# Fitting a minibinder to ribosomal protein L22

How do you cover a greasy patch that is surrounded by charge? The site on bacterial 50S ribosomal protein L22 mixes exposed leucine, valine, isoleucine and methionine with lysines, arginines and amides. A binder has to shield the hydrocarbon without stranding polar groups away from water.

Target sequence: MSLKNYTASTVLNYTPQKARLVLNIIRGMVLSQALEQLAHNSRPKSKKIYHLLLSAASNLSLVETEYDKFKVDSIFAEEAQRLYRSIPRARGTAHRIARRYSRIKVTLAAI

Starting binder, 89 residues: DHEDDDIDLFVIAMTILANMIIKELKKSGAKDKVKEVKKLKKEFSKNPKPKDFDKFIEKMRKLLEKIAGKISPKTIKRVEKILNEFAKQ

A model of the two together, with the target as the first chain:
């Protein structure tokens, strides 16, 4: 069996600190509620989290009528390993063109 | 860019908070307060400038005080914790 202890993961174009501002709100929500909140959000990057939750539901073979029986048990951000595109310089060039990414891992659990 | 990220995160978070509050107010039958939260939600959804974030946070805090008896204390504490996290930014 896989050593994976999460239901699904994705990468966001935010630092872990910034991503956590949204993830902390969603943590503990009923899956159907979290999906509803993210679907009605106008910002494009909320769609990535929405699709992450759908992928997690699909990985558990859940149908839509079961979404209210599961919750976002755990969701957290890790630093995704990204090398800067420029040569290894510690100056503002790396700061200016490099964007830190987050790996978001979610676990769904039955209520 | 960093400023665009900050605006995105603010609007995402504040929208979720507003919708959570609206859902509980509807359950408690406080329809007039639902209208007030929707008005605030419309204001901050118009690409707020970062200099205005504190203004919207304070409007949300004052709204929470007005509705404290109509939504659960756990929801109030959760919303306040998140508002405090954004105020640190």
């Amino acid at each position: 069996m896989s050593l994976k202890n999460y239901t699904a993961s994705t990468v966001l174009n935010y630092t872990p600190q910034k991503a956590r501002l949204v993830l902390n709100i969603i943590r503990g929500m009923v899956l159907s509620q979290a999906l509803e909140q993210l679907a009605h959000n106008s910002r494009p990057k909320s769609k990535k989290i929405y699709h992450l939750l759908l992928s997690a539901a699909s990985n558990l073979s859940l149908v839509e009528t079961e979404y209210d029986k599961f919750k976002v048990d755990s969701i957290f951000a890790e630093e995704a390993q990204r090398l800067y595109r420029s040569i290894p310089r510690a100056r503002g060039t790396a700061h200016r063109i490099a964007r830190r990414y987050s790996r978001i891992k979610v676990t769904l659990a039955a209520i | 860019d960093h400023e665009d990220d900050d605006i995105d995160l603010f609007v995402i978070a504040m929208t979720i908070l507003a919708n959570m509050i609206i859902k509980e107010l509807k359950k408690s039958g406080a329809k007039d307060k639902v209208k007030e939260v929707k008005k605030l939600k419309k204001e901050f959804s118009k690409n707020p400038k970062p200099k205005d974030f504190d203004k919207f946070i304070e409007k949300m805090r004052k709204l929470l005080e007005k509705i404290a008896g109509k939504i659960s204390p756990k929801t109030i504490k959760r919303v306040e914790k998140i508002l405090n996290e954004f105020a640190k930014q």

Nothing here is measured in a lab: both the structures and the verdicts are computed. Each round alters the baseline, the best design so far, and is compared with it. Numbered residues are the binder's unless assigned to the target. At the start, the binder lays helix 1 across the site, with helix 4 alongside.

## Helix 4 and its surroundings

N84, on helix 4, has no steady contact with the target. Does N84→D hurt predicted binding? No, it is essentially unchanged, and the baseline stays. The aspartate finds no partner either, so its charge probably just faces water.

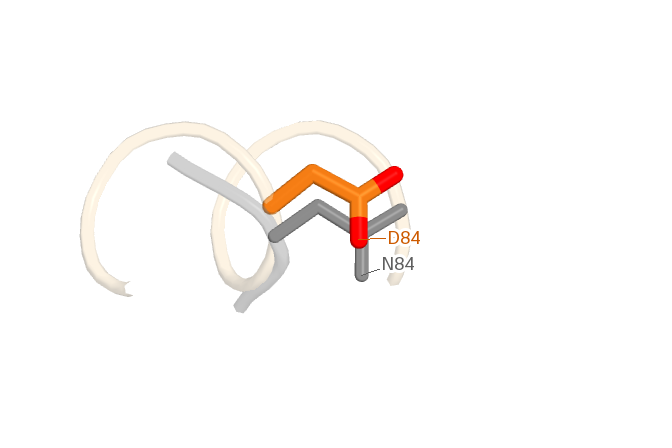
N84→D, with no target residue near enough to draw; close-ups show old side chains in gray, new ones in orange and target residues in blue. Here and below, any dashes link polar atoms that lie close in one sampled model; the text follows the consensus of the predictions, so the two can differ.

L17, on helix 1, grazes the target's I25, while R78, on helix 4, hydrogen-bonds to the backbone of the target's I25 and R27. Do L17→R and R78→H together help or harm? They harm predicted binding and are dropped. R17 rests against the target's I25, but H78 holds nothing steadily, the pose shifts, and I12 loses its backbone hydrogen bond to the target's N41. Histidine may be too short, though either substitution could be responsible.

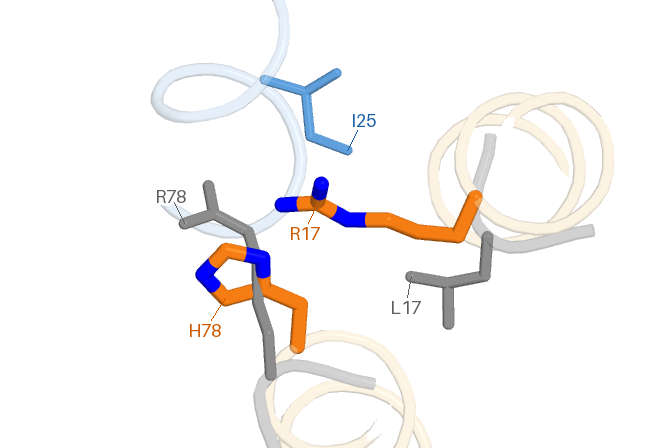
L17→R and R78→H by the target's I25, with the old binder laid onto the new pose.

Take R78 again, with its backbone bonds, and the terminal Q89, which lies against the target's L21. Is R78→Y with Q89→D affinity-enhancing, reducing or neutral? Reducing, by prediction, so the baseline stands. Y78 keeps the bond to the target's I25 but not to its R27, and D89 hardly reaches its L21. Either loss could matter.

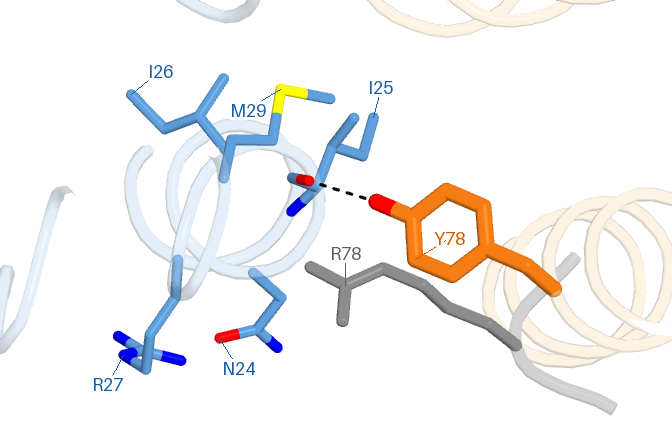
R78→Y beside the target's N24, I25, I26, R27 and M29.

D1, at the chain's tip, has no steady contact, while F86, on helix 4, covers the target's L21. Does D1→F with F86→E hurt modelled binding? Yes, and we discard the pair. F1 engages nothing, and E86 still lies on that leucine. A carboxylate against hydrocarbon is the likelier culprit, although the two are not tested apart.

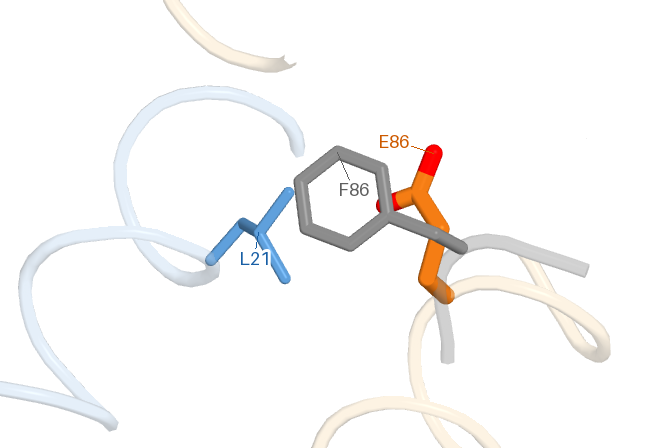
F86→E against the target's L21.

## The hydrophobic patch and the chain's tip

A13, midway along helix 1, just brushes the target's I25. Does A13→L help or harm the prediction? Neither, really, so alanine stays. Leucine reaches the target's L21 and V22, but neighbouring I12 loses its hold on the target's N41 and R43. The gain and loss may cancel.

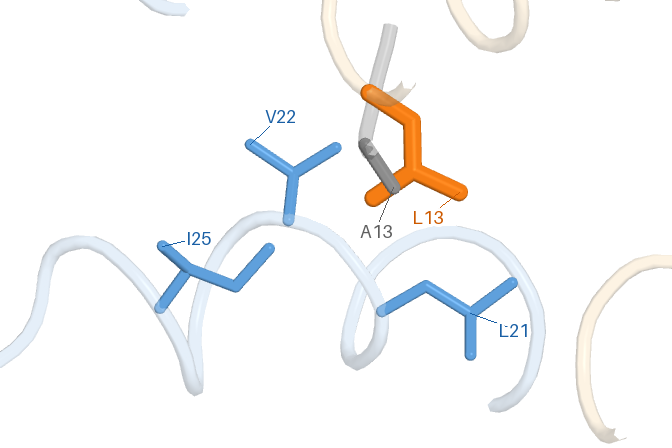
A13→L among the target's L21, V22 and I25.

M20, farther along helix 1, rests on the target's M29. How would you classify M20→G? It is predicted to reduce affinity and is not kept. Glycine leaves that methionine and only skims the target's Q37. Losing a nonpolar contact probably costs something, and glycine also tends to loosen helices.

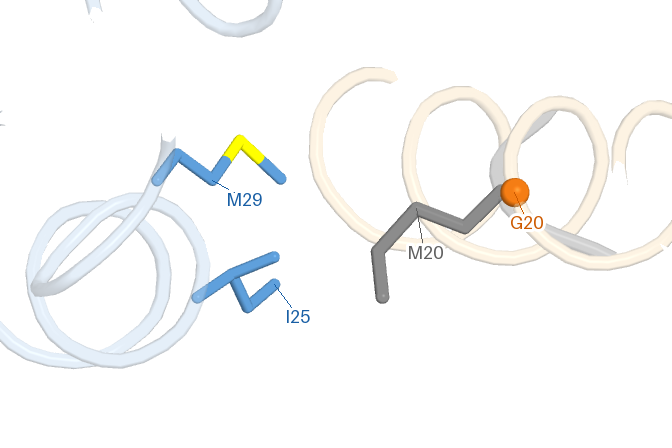
M20→G near the target's I25 and M29.

Return to D1, which has no lasting partner. Does D1→S hurt? No, computed binding is essentially unchanged, and the baseline remains. Serine is equally unengaged, suggesting that this charge contributes little.

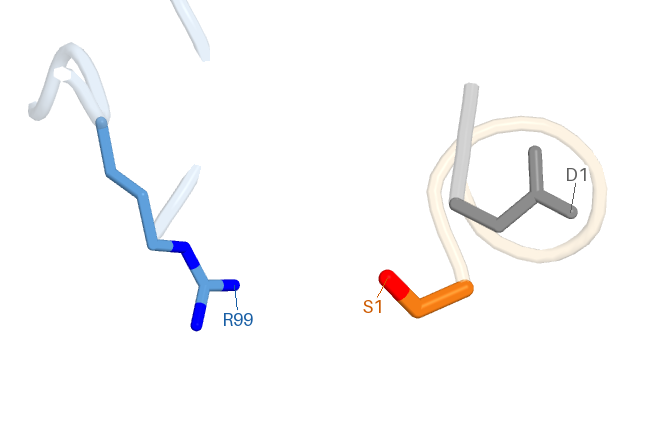
D1→S, with the target's R99 nearby.

I82, on helix 4, sits against the target's I25. Plainly, does I82→A help or harm? It helps predicted binding and enters the baseline. Alanine still touches that isoleucine, and distant H2 gains a hydrogen bond to the target's K18. Less bulk may let the helices settle better, but the contacts do not establish this.

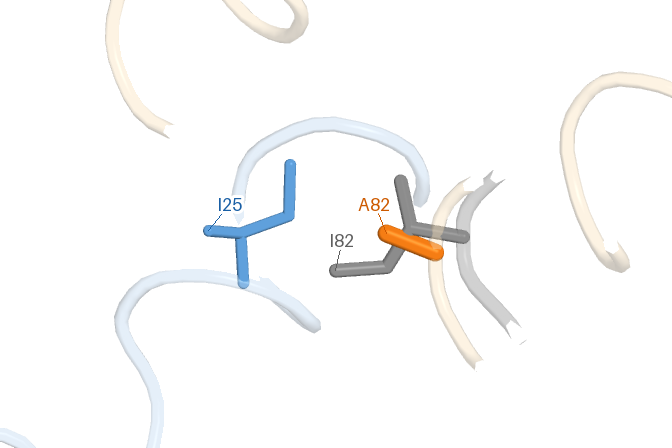
I82→A facing the target's I25.

## The first turns of helix 1

L9 lies against the target's Y14 and K18. Is L9→Y enhancing, reducing or neutral? It is predicted to enhance affinity, and we carry it forward. Tyrosine nestles among the target's P16, K18, A19, V22 and K45. D6 trades its salt bridge with the target's K18 for a bond to that residue's backbone. The ring probably fills a hollow lined partly by lysine stems, where its hydroxyl can tolerate polar surroundings.

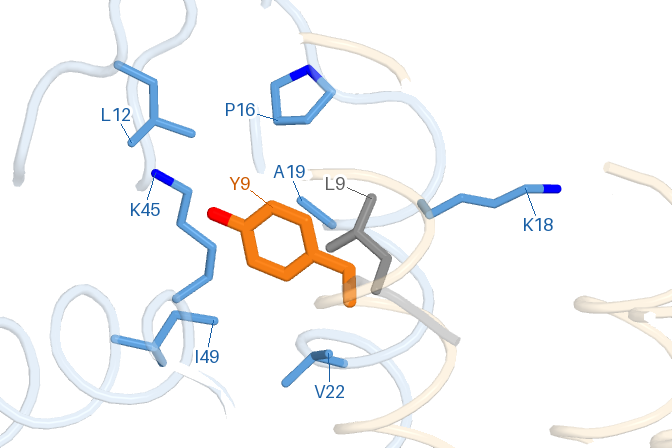
L9→Y amid the target's L12, P16, K18, A19, V22, K45 and I49.

D6 now both touches the target's K18 and bonds to its backbone. Does D6→T hurt modelled binding? No, it is about the same, and aspartate stays. Threonine keeps the touch without the hydrogen bond, so that bond seems dispensable.

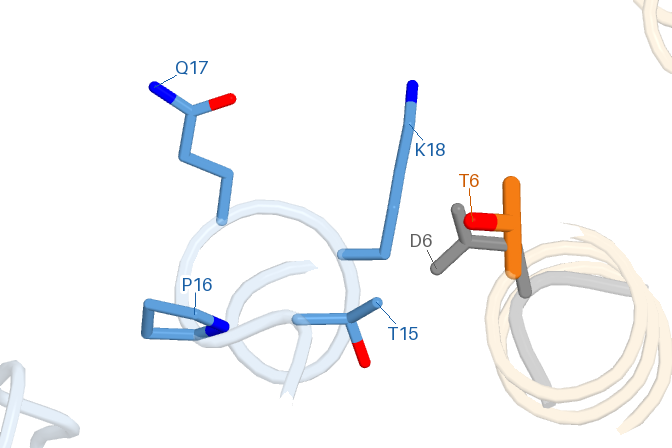
D6→T beside the target's T15, P16, Q17 and K18.

D8 forms a salt bridge with the target's R43 and touches its K45, while Y9 occupies the hollow. Do D8→E and Y9→K help or harm? They harm predicted binding greatly and are rejected. E8 switches its salt bridge to the target's K45, which D5 loses. K9 abandons the hollow for the target's Y14, K18 and L21. A vacated hollow, added positive charge near lysines and rearranged bridges could all contribute.

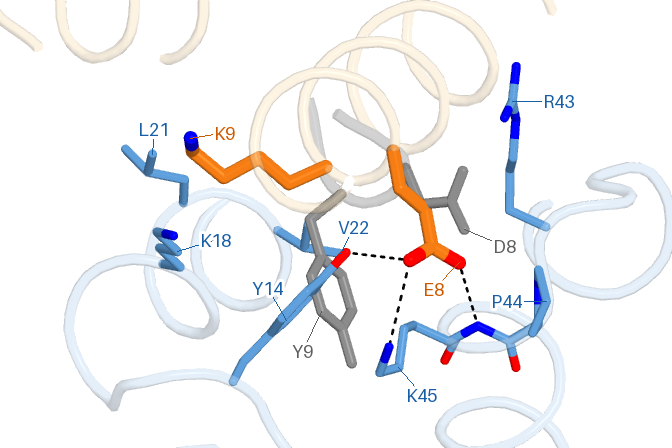
D8→E and Y9→K with the target's Y14, K18, L21, V22, R43, P44 and K45.

In this baseline, A13 nestles against the target's L21 and V22. Which category fits A13→S? Affinity-reducing, in the prediction, so alanine remains. Serine bonds to the backbone of the target's V22 but gives up the nonpolar contacts. Since leucine was tolerated earlier, polarity seems a bigger problem here than size.

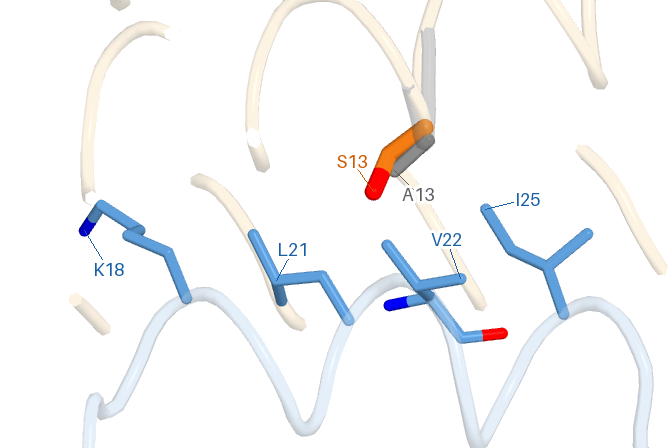
A13→S near the target's K18, L21, V22 and I25.

## Along helix 1 and around helix 2

M20 now only grazes the target's I25 and M29, and the binder's S45, on helix 2, skims the target's R43. Does M20→I with S45→I hurt? No, predicted binding improves, and both join the baseline. I20 settles on the target's M29 and N19 leans against its Q37, while I45 has no steady contact. Some hydrogen bonds disappear, including N47's to the target's R43. Firmer packing may outweigh them, but this round cannot divide the credit.

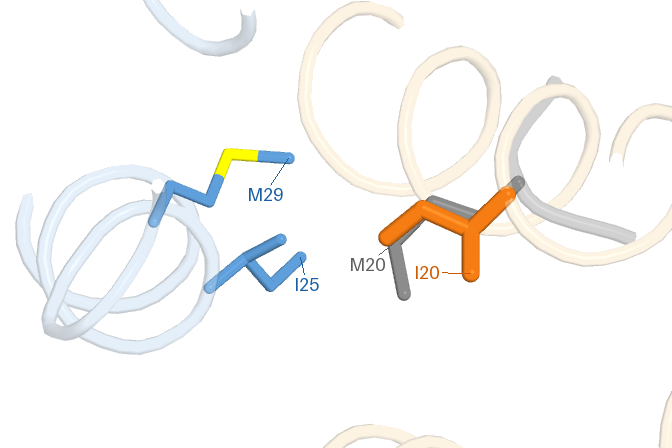
M20→I next to the target's I25 and M29.

F10, on helix 1, hardly reaches the target's K18. Does F10→W help or harm? It helps modelled binding and is carried forward. Tryptophan lies against that lysine, and D6 gains contact with the target's P16. The broader ring probably covers more of the lysine's stem and may also attract its charge.

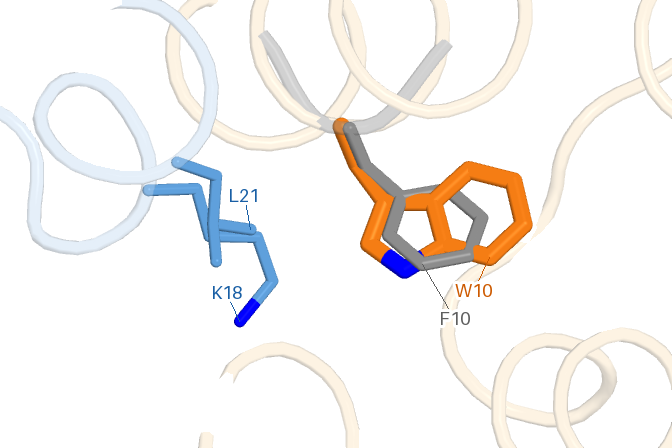
F10→W by the target's K18 and L21.

T15, also on helix 1, lightly touches the target's N41. Where would you place T15→D? Among the predicted affinity reducers, so threonine stays. Aspartate does gain a hydrogen bond to that asparagine, but this may not repay partly removing a charge from water.

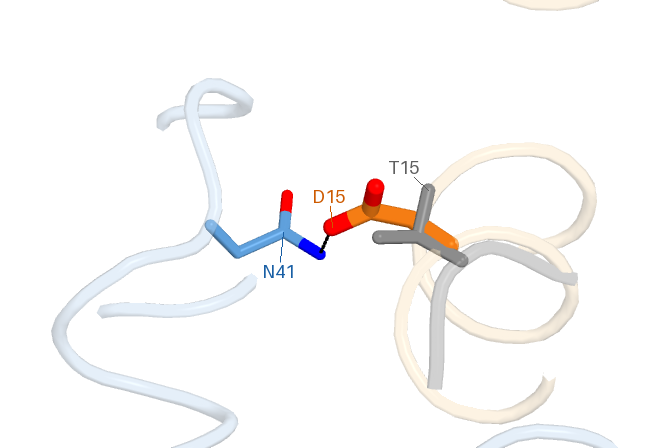
T15→D facing the target's N41.

I20 rests on the target's M29. Does the reversal I20→M hurt computed binding? Yes, and isoleucine is retained. Methionine touches the same partner, but N19 loses its hydrogen bond to the target's Q37. This isolates a preference for isoleucine in the present baseline, perhaps because a stiffer, branched side chain steadies the contact, which neither methionine nor glycine does as well.

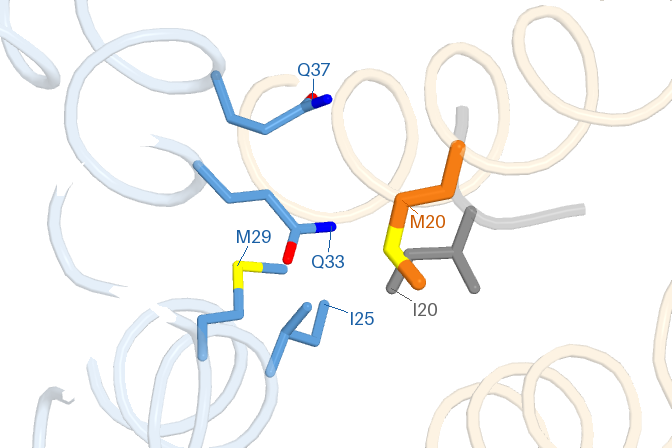
I20→M among the target's I25, M29, Q33 and Q37.

K41, on the binder's helix 2, has no steady contact, and P48, in the following loop, brushes the target's R43. Do K41→A and P48→V help or harm? They harm predicted binding severely and are dropped. Neither new residue engages the target, yet H2 and D6 lose contacts far away. Local contacts do not explain so large a fall; possibly the proline shapes a loop that supports the fold.

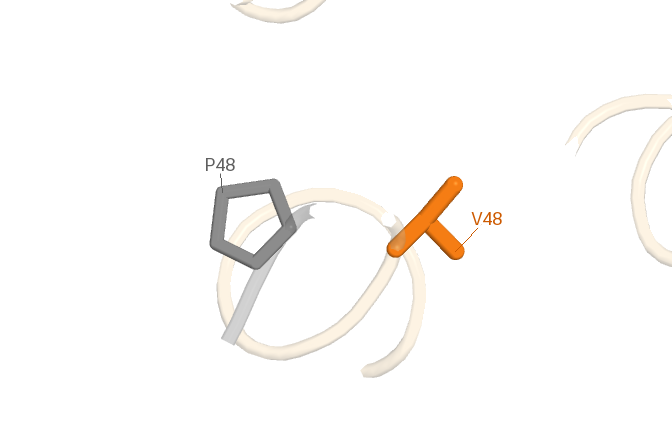
P48→V, with the old binder laid onto the new pose and no target residue near enough to draw.

## What the site asks of a binder

The best design carries L9→Y, F10→W, M20→I, S45→I and I82→A. It is predicted to bind far better than the start, with a confidently modelled interface.

Its sequence: DHEDDDIDYWVIAMTILANIIIKELKKSGAKDKVKEVKKLKKEFIKNPKPKDFDKFIEKMRKLLEKIAGKISPKTIKRVEKALNEFAKQ

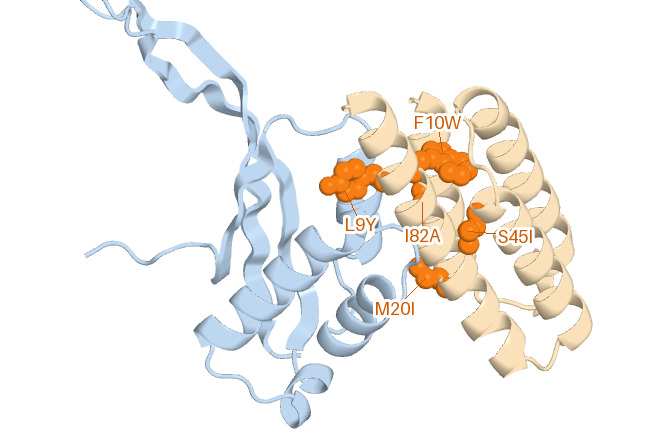
The whole final complex, target pale blue and binder pale orange, with side chains that differ from the start as orange spheres.

So what do the predictions favor? Helix 1 carries most of the interface, with tyrosine at 9 in the hollow, tryptophan at 10 on the target's K18, a nonpolar residue at 13 and isoleucine at 20 on the target's M29. I12 and I16, never varied, line the middle, while D5 and D8 pair with the target's K45 and R43.

On helix 4, the predictions favor a small alanine at 82. They also support keeping R78 for backbone bonding, F86 over the hydrophobic patch and P48 in its loop, though these are changed only in pairs. Positions 1, 6 and 84 tolerate the polar swaps tried.

Avoid glycine at 20, serine at 13 and aspartate at 15, and be wary of lysine at 9 or acid against the target's L21. In these models, well-fitted packing tends to count for more than an extra hydrogen bond.